# Redesigning a minibinder strand against the acetyltransferase YdaF

The target is YdaF, a ribosomal N-acetyltransferase from the fish pathogen Piscirickettsia salmonis; the sequence used here may be one domain of it. Enzymes of this family transfer an acetyl group onto ribosomal proteins.

Target sequence: MHADHLIGVFNISEIVRGCFQSAYLGYYAFEPFANQGYMTQGLRLLVEHAFNTLKLHRLEANIRPENNASSKLVKKVGFQKEGYSPNYLYLDGAWRDHERWAIIVSQK

The binder is a 79-residue minibinder.

Starting binder sequence: SLLSFLKKSDNPKIRNYGILMLLEPEGGLIPLEIDLERDKEGRVVSVEVDEEKFDRLSEENKERVYEAIEAGPDGPFYV

The two are predicted to dock like this:
Amino acid sequence: MHADHLIGVFNISEIVRGCFQSAYLGYYAFEPFANQGYMTQGLRLLVEHAFNTLKLHRLEANIRPENNASSKLVKKVGFQKEGYSPNYLYLDGAWRDHERWAIIVSQK
Amino acid sequence: SLLSFLKKSDNPKIRNYGILMLLEPEGGLIPLEIDLERDKEGRVVSVEVDEEKFDRLSEENKERVYEAIEAGPDGPFYV
């Protein structure tokens, strides 16, 4: 088993309360498992926890435009693209554009 | 390894929330939620984890959990 049975990591950061109730989603998948259903399962669990336990209203993921695997993953779980952020993060030697994706808790 | 957090989080309990996706020898996927709090020096002061899930992990995966908890903000697993 490659990566010795650690498939990936998810985190929730920059939690803002008050009128926003939103946080940033981060995640990383290890190479042998990157294109498997495991990350979809993990992301669904993370979203469930964020909304039901942490009582957040929103989770936001910022994804490079060329990262189709990530945009497909978040879209599959129910994230929607909200916008575009030029030169958002410094990655791989340059400031990179990102797409802003978010999932909003279901209204009852 | 790793809970990659921005130190700007105002809610200590929530700023240290993560999920480790672990695969067991029997092919089972185990998502382990870890809720931890750190002091102003970055030291872990509390850890919450599902005790039943943790106890059923292989010894190797238990070690990976301990390593992730101890790694701090600069661990190898972040986005």

Every structure and every outcome below is computed; nothing has been tested in the lab, so whether any of these designs really binds is unknown.

The site centers on an exposed target strand running from H5 to S13. The binder laid its own first strand alongside it, with binder I19, M21 and L23 forming backbone hydrogen bonds to target F10, I7, G8 and H5. Between those residues, binder L20 and L22 reached target L6. On one flank, a target helix offered a mostly greasy face with Y38, Q41, L45, L46 and H49, met by binder Y17, I19, L29 and P31. At one end sat the acidic target residue D4, held by a salt bridge from binder R64. The binder's C-terminal tail, ending in V79, lay near target Y27.

Each step tried one or two swaps on the best design so far, and a swap was kept only if the new design was predicted to be better.

## Y78I and V79Y

The first step changed two neighbors in the binder's tail, Y78I and V79Y. The pair is predicted to be neutral, so neither swap was kept. In the starting design, binder Y78 made only light contact with target Y27 and Y28, while V79 rested firmly on Y27. After the swaps, the binder shifted in its modelled position. I78 grazed target L89, and Y79 touched G26, Y27, N62 and H98 lightly. The new tyrosine reached more residues but held none of them closely, which may be why its extra size brought no predicted gain.

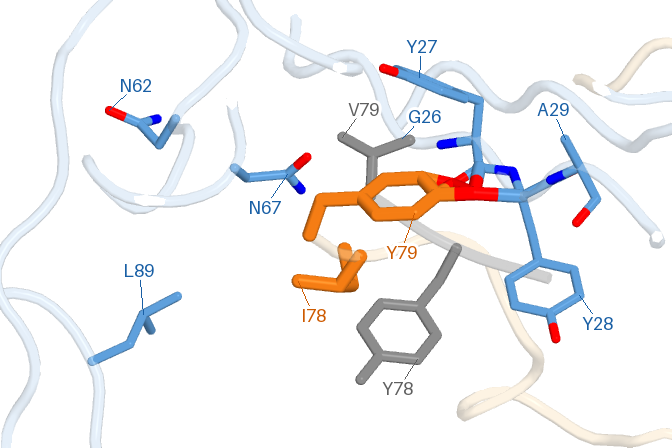
Close-up of Y78I and V79Y, with the old side chains in gray, the new ones in orange and target residues including Y27, Y28, N62 and L89 in blue. Here and below, any dashes link polar atoms that lie close in one sampled model; a bond that most other predictions lack is treated as absent in the text.

## L29K

The next step put a charge on the binder's second strand with L29K. Predicted affinity was essentially unchanged, and L29 stayed. The leucine had nestled against target Y38 and Q41 on the helix; the lysine kept only a slight contact with L45. The modelled position moved again, and other residues made up some ground: binder N61 gained hydrogen bonds to the backbone of target D4 and L6, while binder Y17 lost its hold on L46 and H49. These gains and losses may have roughly cancelled out.

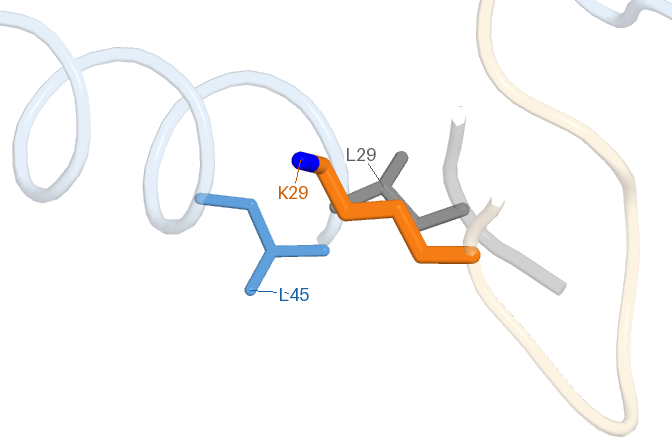
Close-up of L29K, with target residue L45 drawn.

## L22F and V79L

This step paired L22F, in the middle of the binder's first strand, with V79L at the very end of the tail. Together they are predicted to be beneficial, and both were carried forward into a new best design so far. Binder residue 22 faced target L6 before and after, first as leucine and then as phenylalanine. At position 79, valine had leaned on target Y27, whereas leucine only brushed N11 in a shifted pose. A larger aromatic ring can cover more of a greasy neighbor like L6, which is a plausible reason for the gain, but the two swaps came together and this step cannot divide the credit.

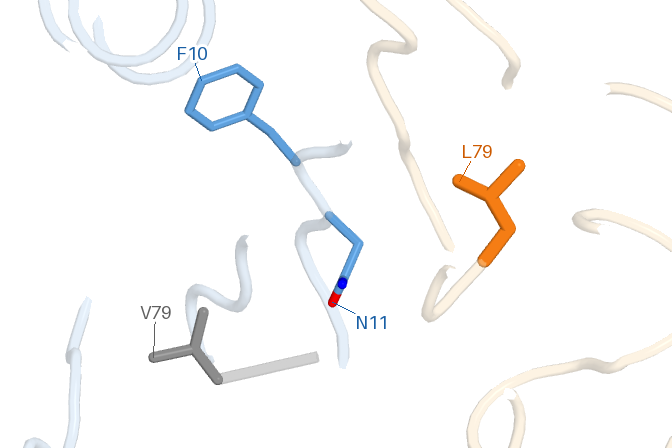
Close-up of V79L, with target residues F10 and N11 drawn.

## L23A and N61R

Here L23A trimmed a side chain on the first strand, while N61R placed a positive charge on the binder's third helix. The combination is predicted to destabilize the complex, so L23 and N61 remained. Binder L23 had bonded backbone to backbone with target H5 and filled space beside F33 and Y38; N61 had sat against D4. The model gave no dependable placement for either new residue, so no new contacts can be read. Alanine has much less greasy surface to offer F33 and Y38, which may have contributed, though the arginine's share is unknown.

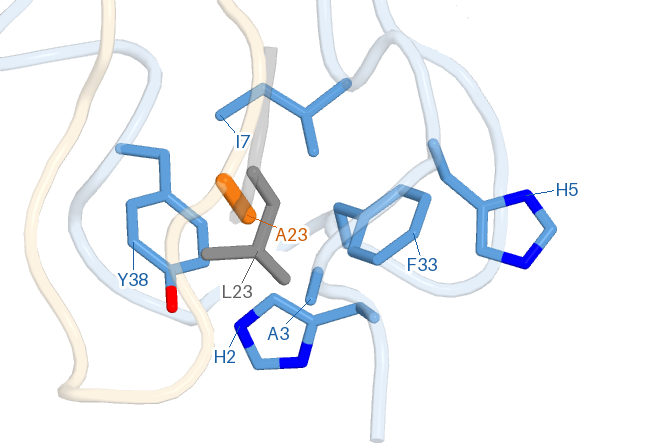
Close-up of L23A, with target residues including H5, F33 and Y38 drawn.

## L29Y and L79N

Position 29 came up again as L29Y, this time alongside L79N in the tail. The calculation disfavored the pair, and both leucines were retained. Before the swaps, binder L29 lay against target Y38 and Q41, and L79 made a light contact with N11. Afterwards neither residue could be placed reliably, so the contacts offer no explanation. The result counts against the combination without showing which swap did the harm.

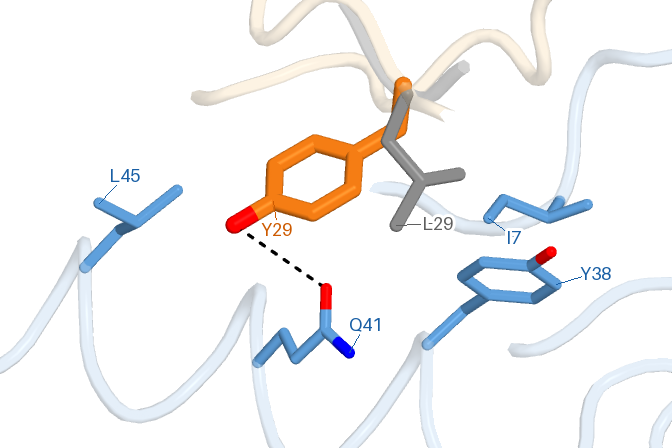
Close-up of L29Y, with target residues I7, Y38, Q41 and L45 drawn.

## Y78G

Y78G removed an entire aromatic side chain from the tail. On its own, this swap is predicted to be advantageous, and G78 joined the best design so far. The tyrosine had rested against target N11; glycine, with no side chain, made only a faint contact there. The listed contacts therefore went down while the prediction improved, and they do not explain why. Glycine does give a backbone more freedom, which might have let the tail settle better, but that is only an inference.

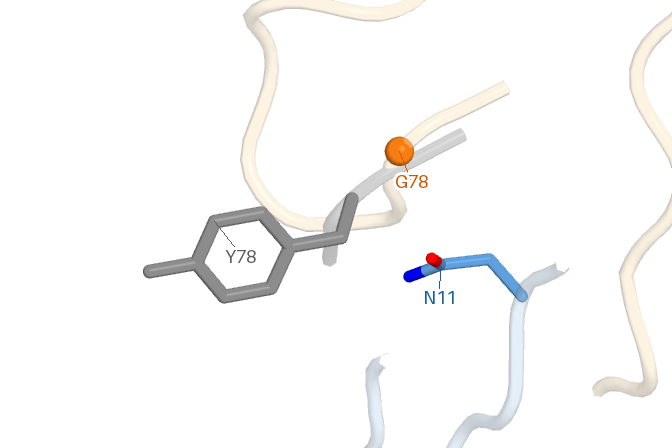
Close-up of Y78G, with target residue N11 drawn.

## F22V and P25T

This step replaced the ring on the first strand with F22V and changed the following loop with P25T. Predicted affinity decreased, so F22 and P25 stayed in place. Phenylalanine had covered target L6. Valine lost that contact as the pose shifted, bonding through its backbone to I7 and G8 and sitting against F10 instead. T25 kept only light contacts with H2 and D4, where the proline had sat firmly against A3 and D4. Binder E33 and D35 gained contacts with H49, yet Y17 lost its backbone bond to I12. Valine's smaller side chain may have been too little to hold L6, although P25T could also have played a part.

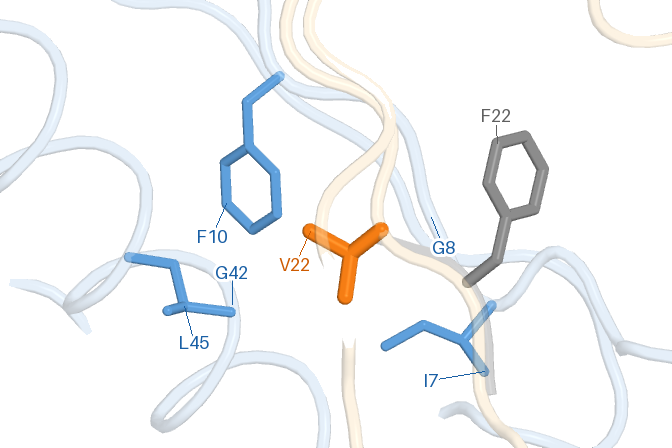
Close-up of F22V, with target residues I7, G8, F10, G42 and L45 drawn.

## R15H and L23M

R15H, near the start of the first strand, was combined with L23M further along it. The calculation saw no meaningful difference, and neither swap was adopted. M23 kept the backbone bond to target H5 and the contact with Y38, and added one with I7. H15 held on to target L54 and also reached I15. Methionine is greasy and about as large as leucine, so it is reasonable that it could stand in at position 23 without much predicted cost.

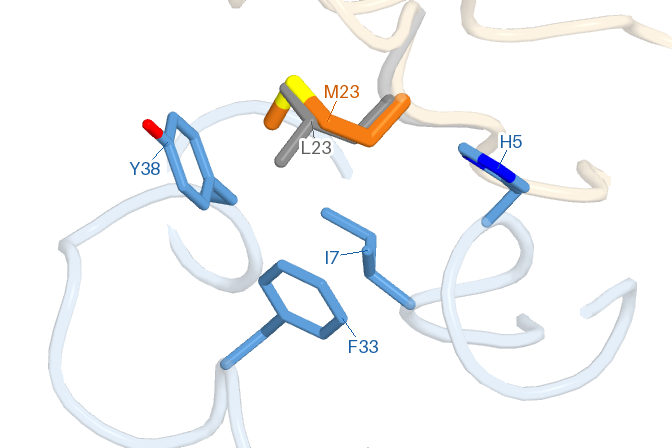
Close-up of L23M, with target residues H5, I7, F33 and Y38 drawn.

## I19F

I19F enlarged a side chain facing the target's helix. This single swap is predicted to stabilize the complex, and F19 was carried forward. Both isoleucine and phenylalanine bonded through the backbone to target F10 and sat against F10, L45 and L46. The phenylalanine also reached H49. The wider aromatic side chain probably covers more of this largely greasy patch. The pose moved as well, with binder Y17 trading L46 for L54, so the effect may not be purely local.

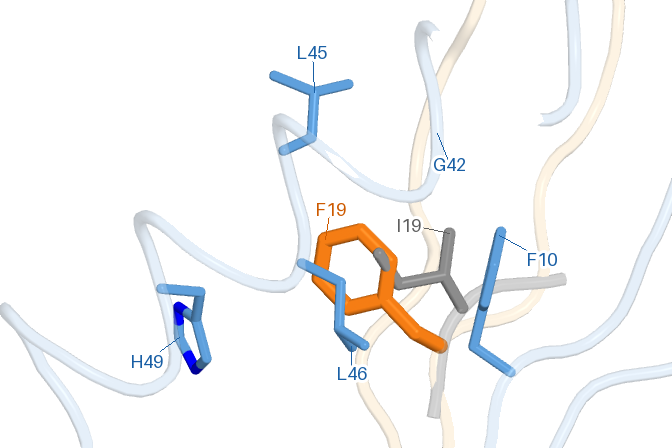
Close-up of I19F, with target residues F10, G42, L45, L46 and H49 drawn.

## L3M and L23W

L3M changed the binder's first helix, and L23W put the largest natural side chain on the first strand. Together they are predicted to be strongly damaging, and both were dropped. Binder residue 3 had no lasting contact with the target in either form. L23 had bonded to the backbone of D4 and H5 and rested against Y38; W23 kept the H5 bond, lost Y38 and leaned on I7. Binder M21 and L29 both lost their contacts with I7. Tryptophan may simply be too bulky here, though the two swaps were never separated.

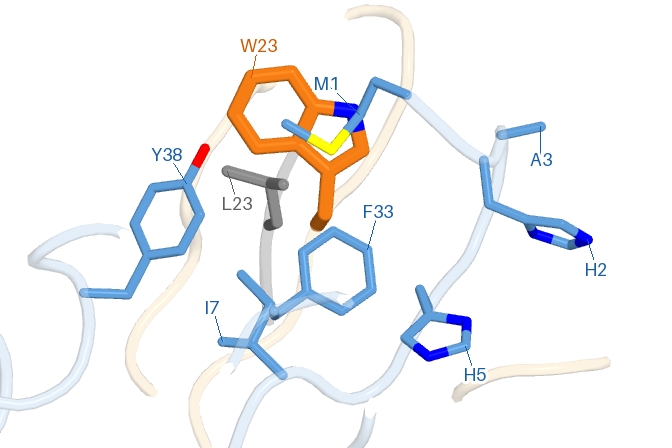
Close-up of L23W, with target residues including H5, I7, F33 and Y38 drawn.

## F22L

F22L returned position 22 to the leucine of the starting design, now in a changed background. Predicted affinity dropped sharply, so F22 was kept. Phenylalanine had covered both target A3 and L6, while leucine covered only L6. Binder L23 next door also lost its contact with Y38. With no other swap involved, this step shows that the calculation clearly preferred the ring at this position, probably for its greater reach.

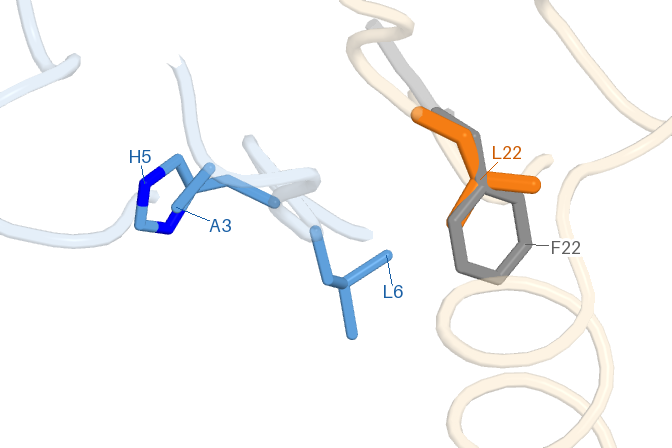
Close-up of F22L, with target residues A3, H5 and L6 drawn.

## G18A

G18A added a single methyl group to the first strand. It is predicted to be deleterious, and the glycine remained. G18 had only brushed target F10; A18 lightly touched V9, F10 and N11. Elsewhere, binder F77 gave up its contact with target Y28 and a backbone hydrogen bond to N11, and R64 moved off L6. Alanine may be too small to make a firm contact of its own, but these changes do not fully account for the result.

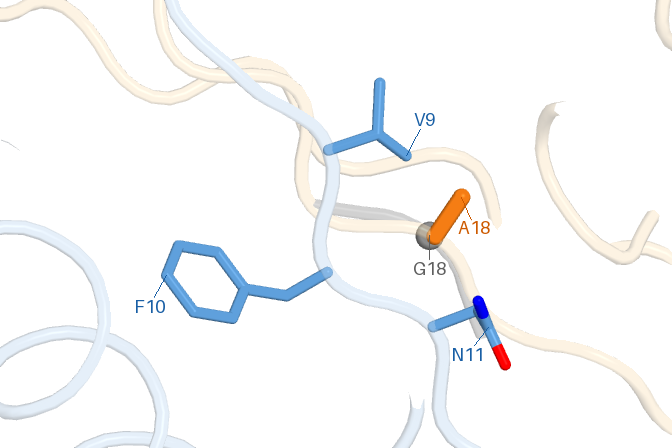
Close-up of G18A, with target residues V9, F10 and N11 drawn.

## G18L and R56K

Position 18 was changed again, now with the larger G18L, together with R56K on the binder's second helix. The pair is favored by the calculation, and both swaps entered the best design so far. L18 sat firmly against target N11, where glycine had offered almost nothing. R56 had lightly touched M1, H2 and A3, while K56 had no lasting contact. In the shifted pose, binder N16 gained a hydrogen bond to N11 and F22 gained contact with D4, although F19 lost F10 and L45. Leucine's larger side chain is the likelier contributor, but R56K cannot be ruled out.

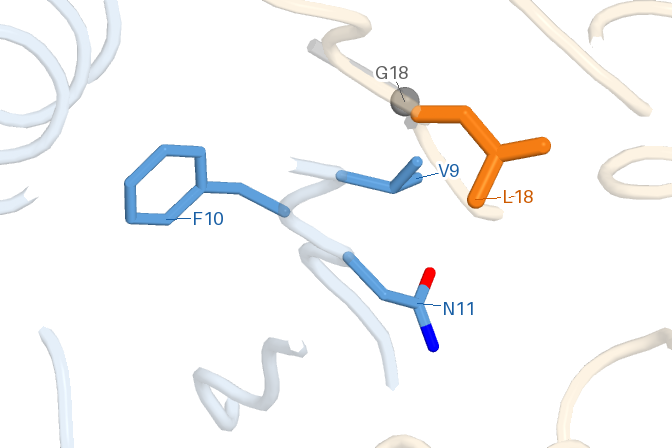
Close-up of G18L, with target residues V9, F10 and N11 drawn.

## F22W

F22W exchanged one aromatic side chain for a larger one. The swap is predicted to be unfavorable, and F22 stayed. The tryptophan kept the phenylalanine's contacts with target D4 and L6 and even added H5. Meanwhile, binder L29 lost Y38, and N61 switched its hydrogen bond from the backbone of D4 to its side chain. More contact at position 22 did not mean a better prediction; the extra bulk may be more than the spot accommodates well.

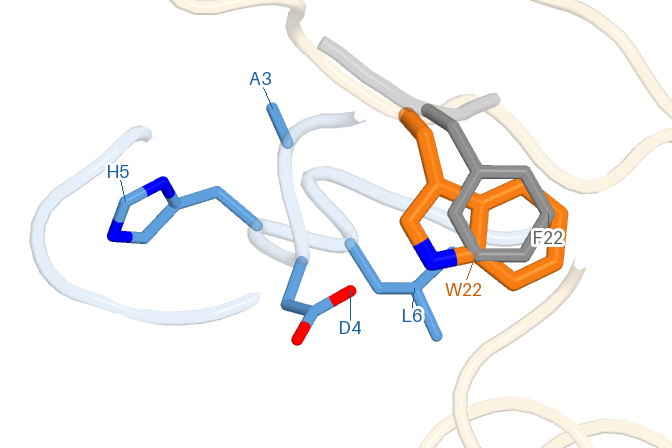
Close-up of F22W, with target residues A3, D4, H5 and L6 drawn.

## F19K and F77T

Two aromatic rings were removed at once by F19K on the first strand and F77T in the tail. The complex is predicted to be greatly destabilized, and both phenylalanines were kept. K19 preserved the backbone bond to target F10 and touched L45 and L46, but lost I12 and H49. F77 had been in contact with V9, N11, G26, Y27 and Y28, with a backbone bond to Y27; T77 kept only G26. Replacing two greasy rings with a charged and a small polar side chain plausibly weakens such a surface, but the damage cannot be assigned to either one.

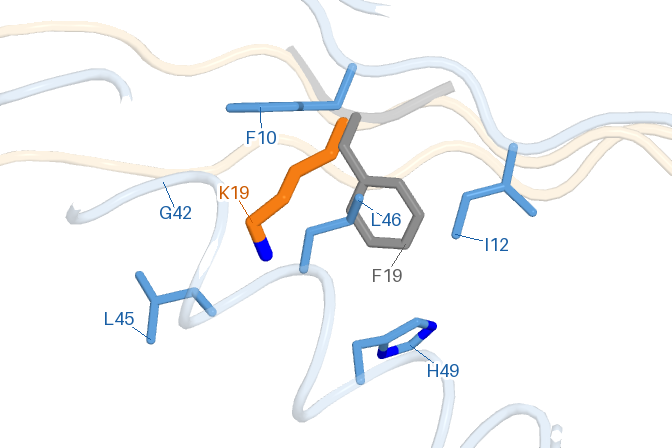
Close-up of F19K, with target residues including F10, I12, L46 and H49 drawn.

## N16L

N16L replaced a polar side chain near the start of the first strand with a greasy one. It is predicted to be tolerated but no improvement, so N16 remained. Leucine lost the asparagine's hydrogen bond to target N11 but kept the contact with S13. Binder R15 gained I15, while F77 lost N11 and G26. The prediction did not seem to depend on that one hydrogen bond, perhaps because leucine's greasy surface made up for it.

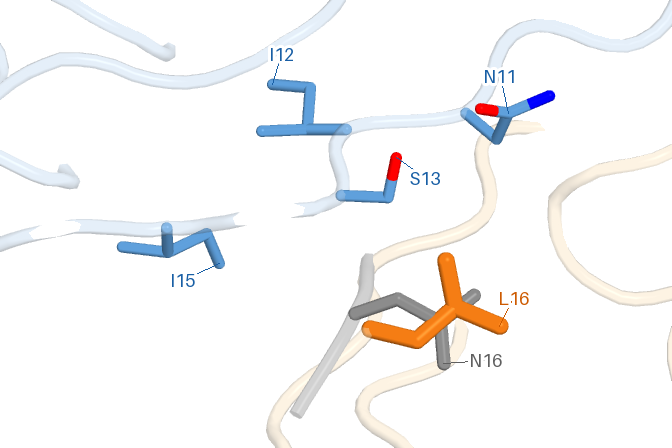
Close-up of N16L, with target residues N11, I12, S13 and I15 drawn.

## R15S and L23S

R15S and L23S introduced two small polar residues on the first strand. The pair is predicted to be harmful, and neither was kept. S23 retained the backbone bond to target H5 and the contact with I7, and its side chain added a hydrogen bond to the H5 backbone, but F33 and Y38 were lost. R15 had touched S13 and I15 only lightly, and S15 touched just I15. The lost greasy contact at position 23 may have outweighed the added hydrogen bond.

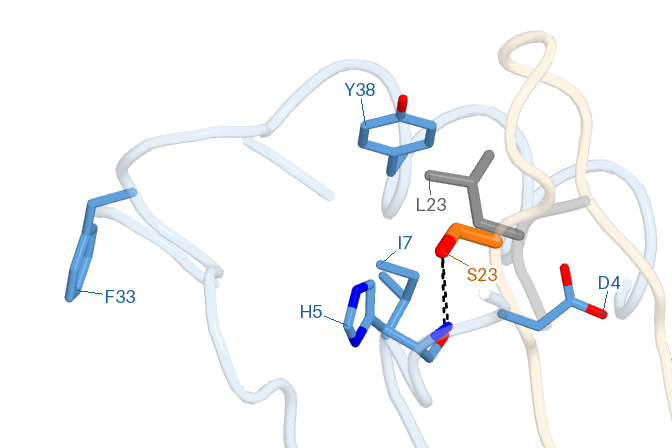
Close-up of L23S, with target residues D4, H5, I7, F33 and Y38 drawn.

## L23V and F77Y

L23V made a modest cut on the first strand, while F77Y added a hydroxyl group to the tail's ring. Predicted affinity went down, and L23 and F77 were retained. V23 kept its backbone bond to target H5 and its contacts with I7 and Y38, but lost F33. The change at position 77 was larger: the tyrosine gave up the backbone bond to Y27 and the broad contact around it, leaving light touches on S13, Y24, G26 and L89. That loss may matter most, though the swaps were not tested apart.

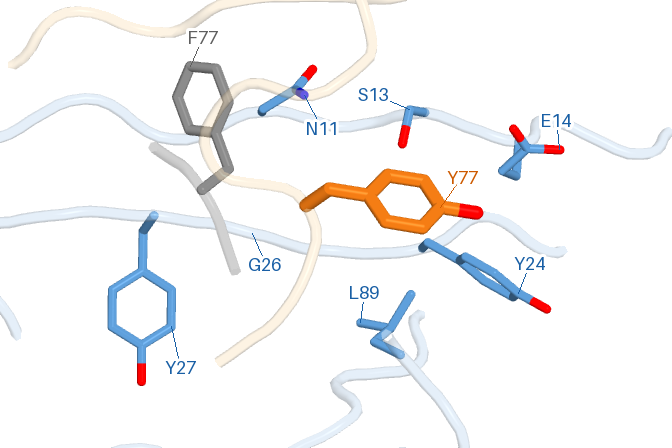
Close-up of F77Y, with target residues including N11, G26, Y27 and L89 drawn.

## F22D

F22D placed a negative charge at the center of the first strand. It is predicted to be detrimental, and the phenylalanine stayed. Where F22 had rested firmly against target D4 and L6, D22 only skimmed D4, H5, L6 and I7. An acidic side chain suits greasy L6 poorly and would tend to repel the like-charged D4. Binder E33 also lost a hydrogen bond to H49.

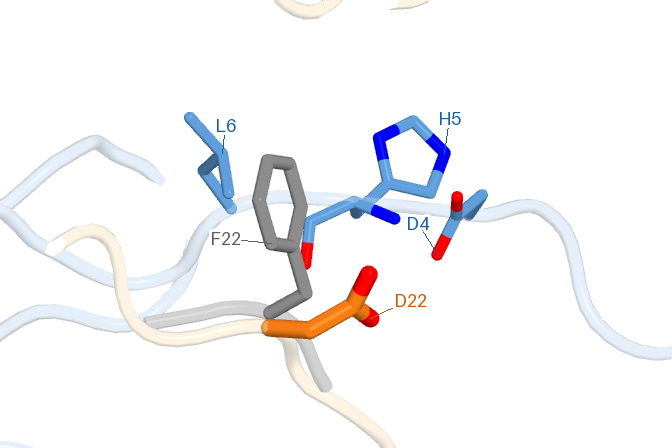
Close-up of F22D, with target residues D4, H5 and L6 drawn.

## The best design overall

The best design overall was the one reached with G18L and R56K. It carries six changes from the start: G18L, I19F, L22F, R56K, Y78G and V79L. It is predicted to be far better than the starting design.

Final binder sequence: SLLSFLKKSDNPKIRNYLFLMFLEPEGGLIPLEIDLERDKEGRVVSVEVDEEKFDKLSEENKERVYEAIEAGPDGPFGL

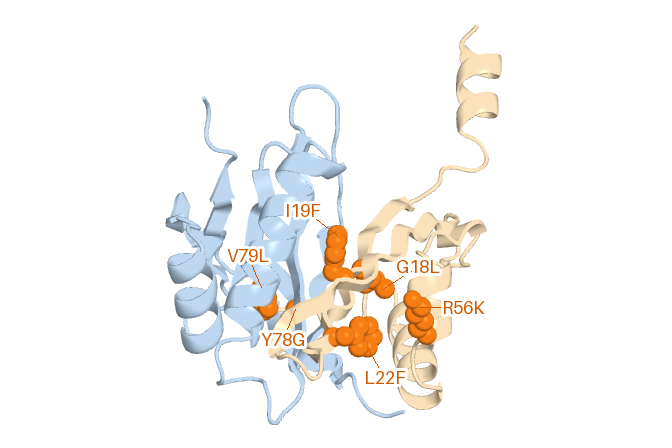
The whole final complex, with the target in pale blue, the binder in pale orange and the side chains that differ from the start shown as orange spheres.

## What this target wants from a binder

The predictions favor a binder strand that runs along the target's H5–S13 strand, bonds to it through the backbone, and presents mostly greasy side chains. Backbone pairing alone was not enough: several disfavored swaps kept it.

Position 22 gives the clearest lesson. It wants phenylalanine, facing target L6 and D4. Leucine, tryptophan and aspartate each fared worse when swapped in alone, and valine did so alongside P25T. Position 19 also favors phenylalanine, against I12, L46 and H49 in the final design; lysine there was part of a strongly disfavored pair.

Position 23 suits leucine, beside I7, F33 and Y38, and methionine seemed tolerated. Alanine, serine, valine and tryptophan all appeared in disfavored pairs, so the preference is consistent but never isolated. At position 18, leucine against N11 is favored, with R56K as a possible contributor, while alanine alone was disfavored.

In the tail, F77 makes broad contact around Y27, and both pairs that replaced it did worse. Glycine is favored over tyrosine at 78, for reasons the contacts leave open. Leucine at 79 arrived with L22F, so its own value is uncertain. Positions 16 and 29 look more forgiving: N16L and L29K were both neutral, although L29Y was disfavored together with L79N.

What the predictions advise against is charge at the greasy center of the strand, especially an acid near D4, and the assumption that a bigger side chain or more contacts will always help.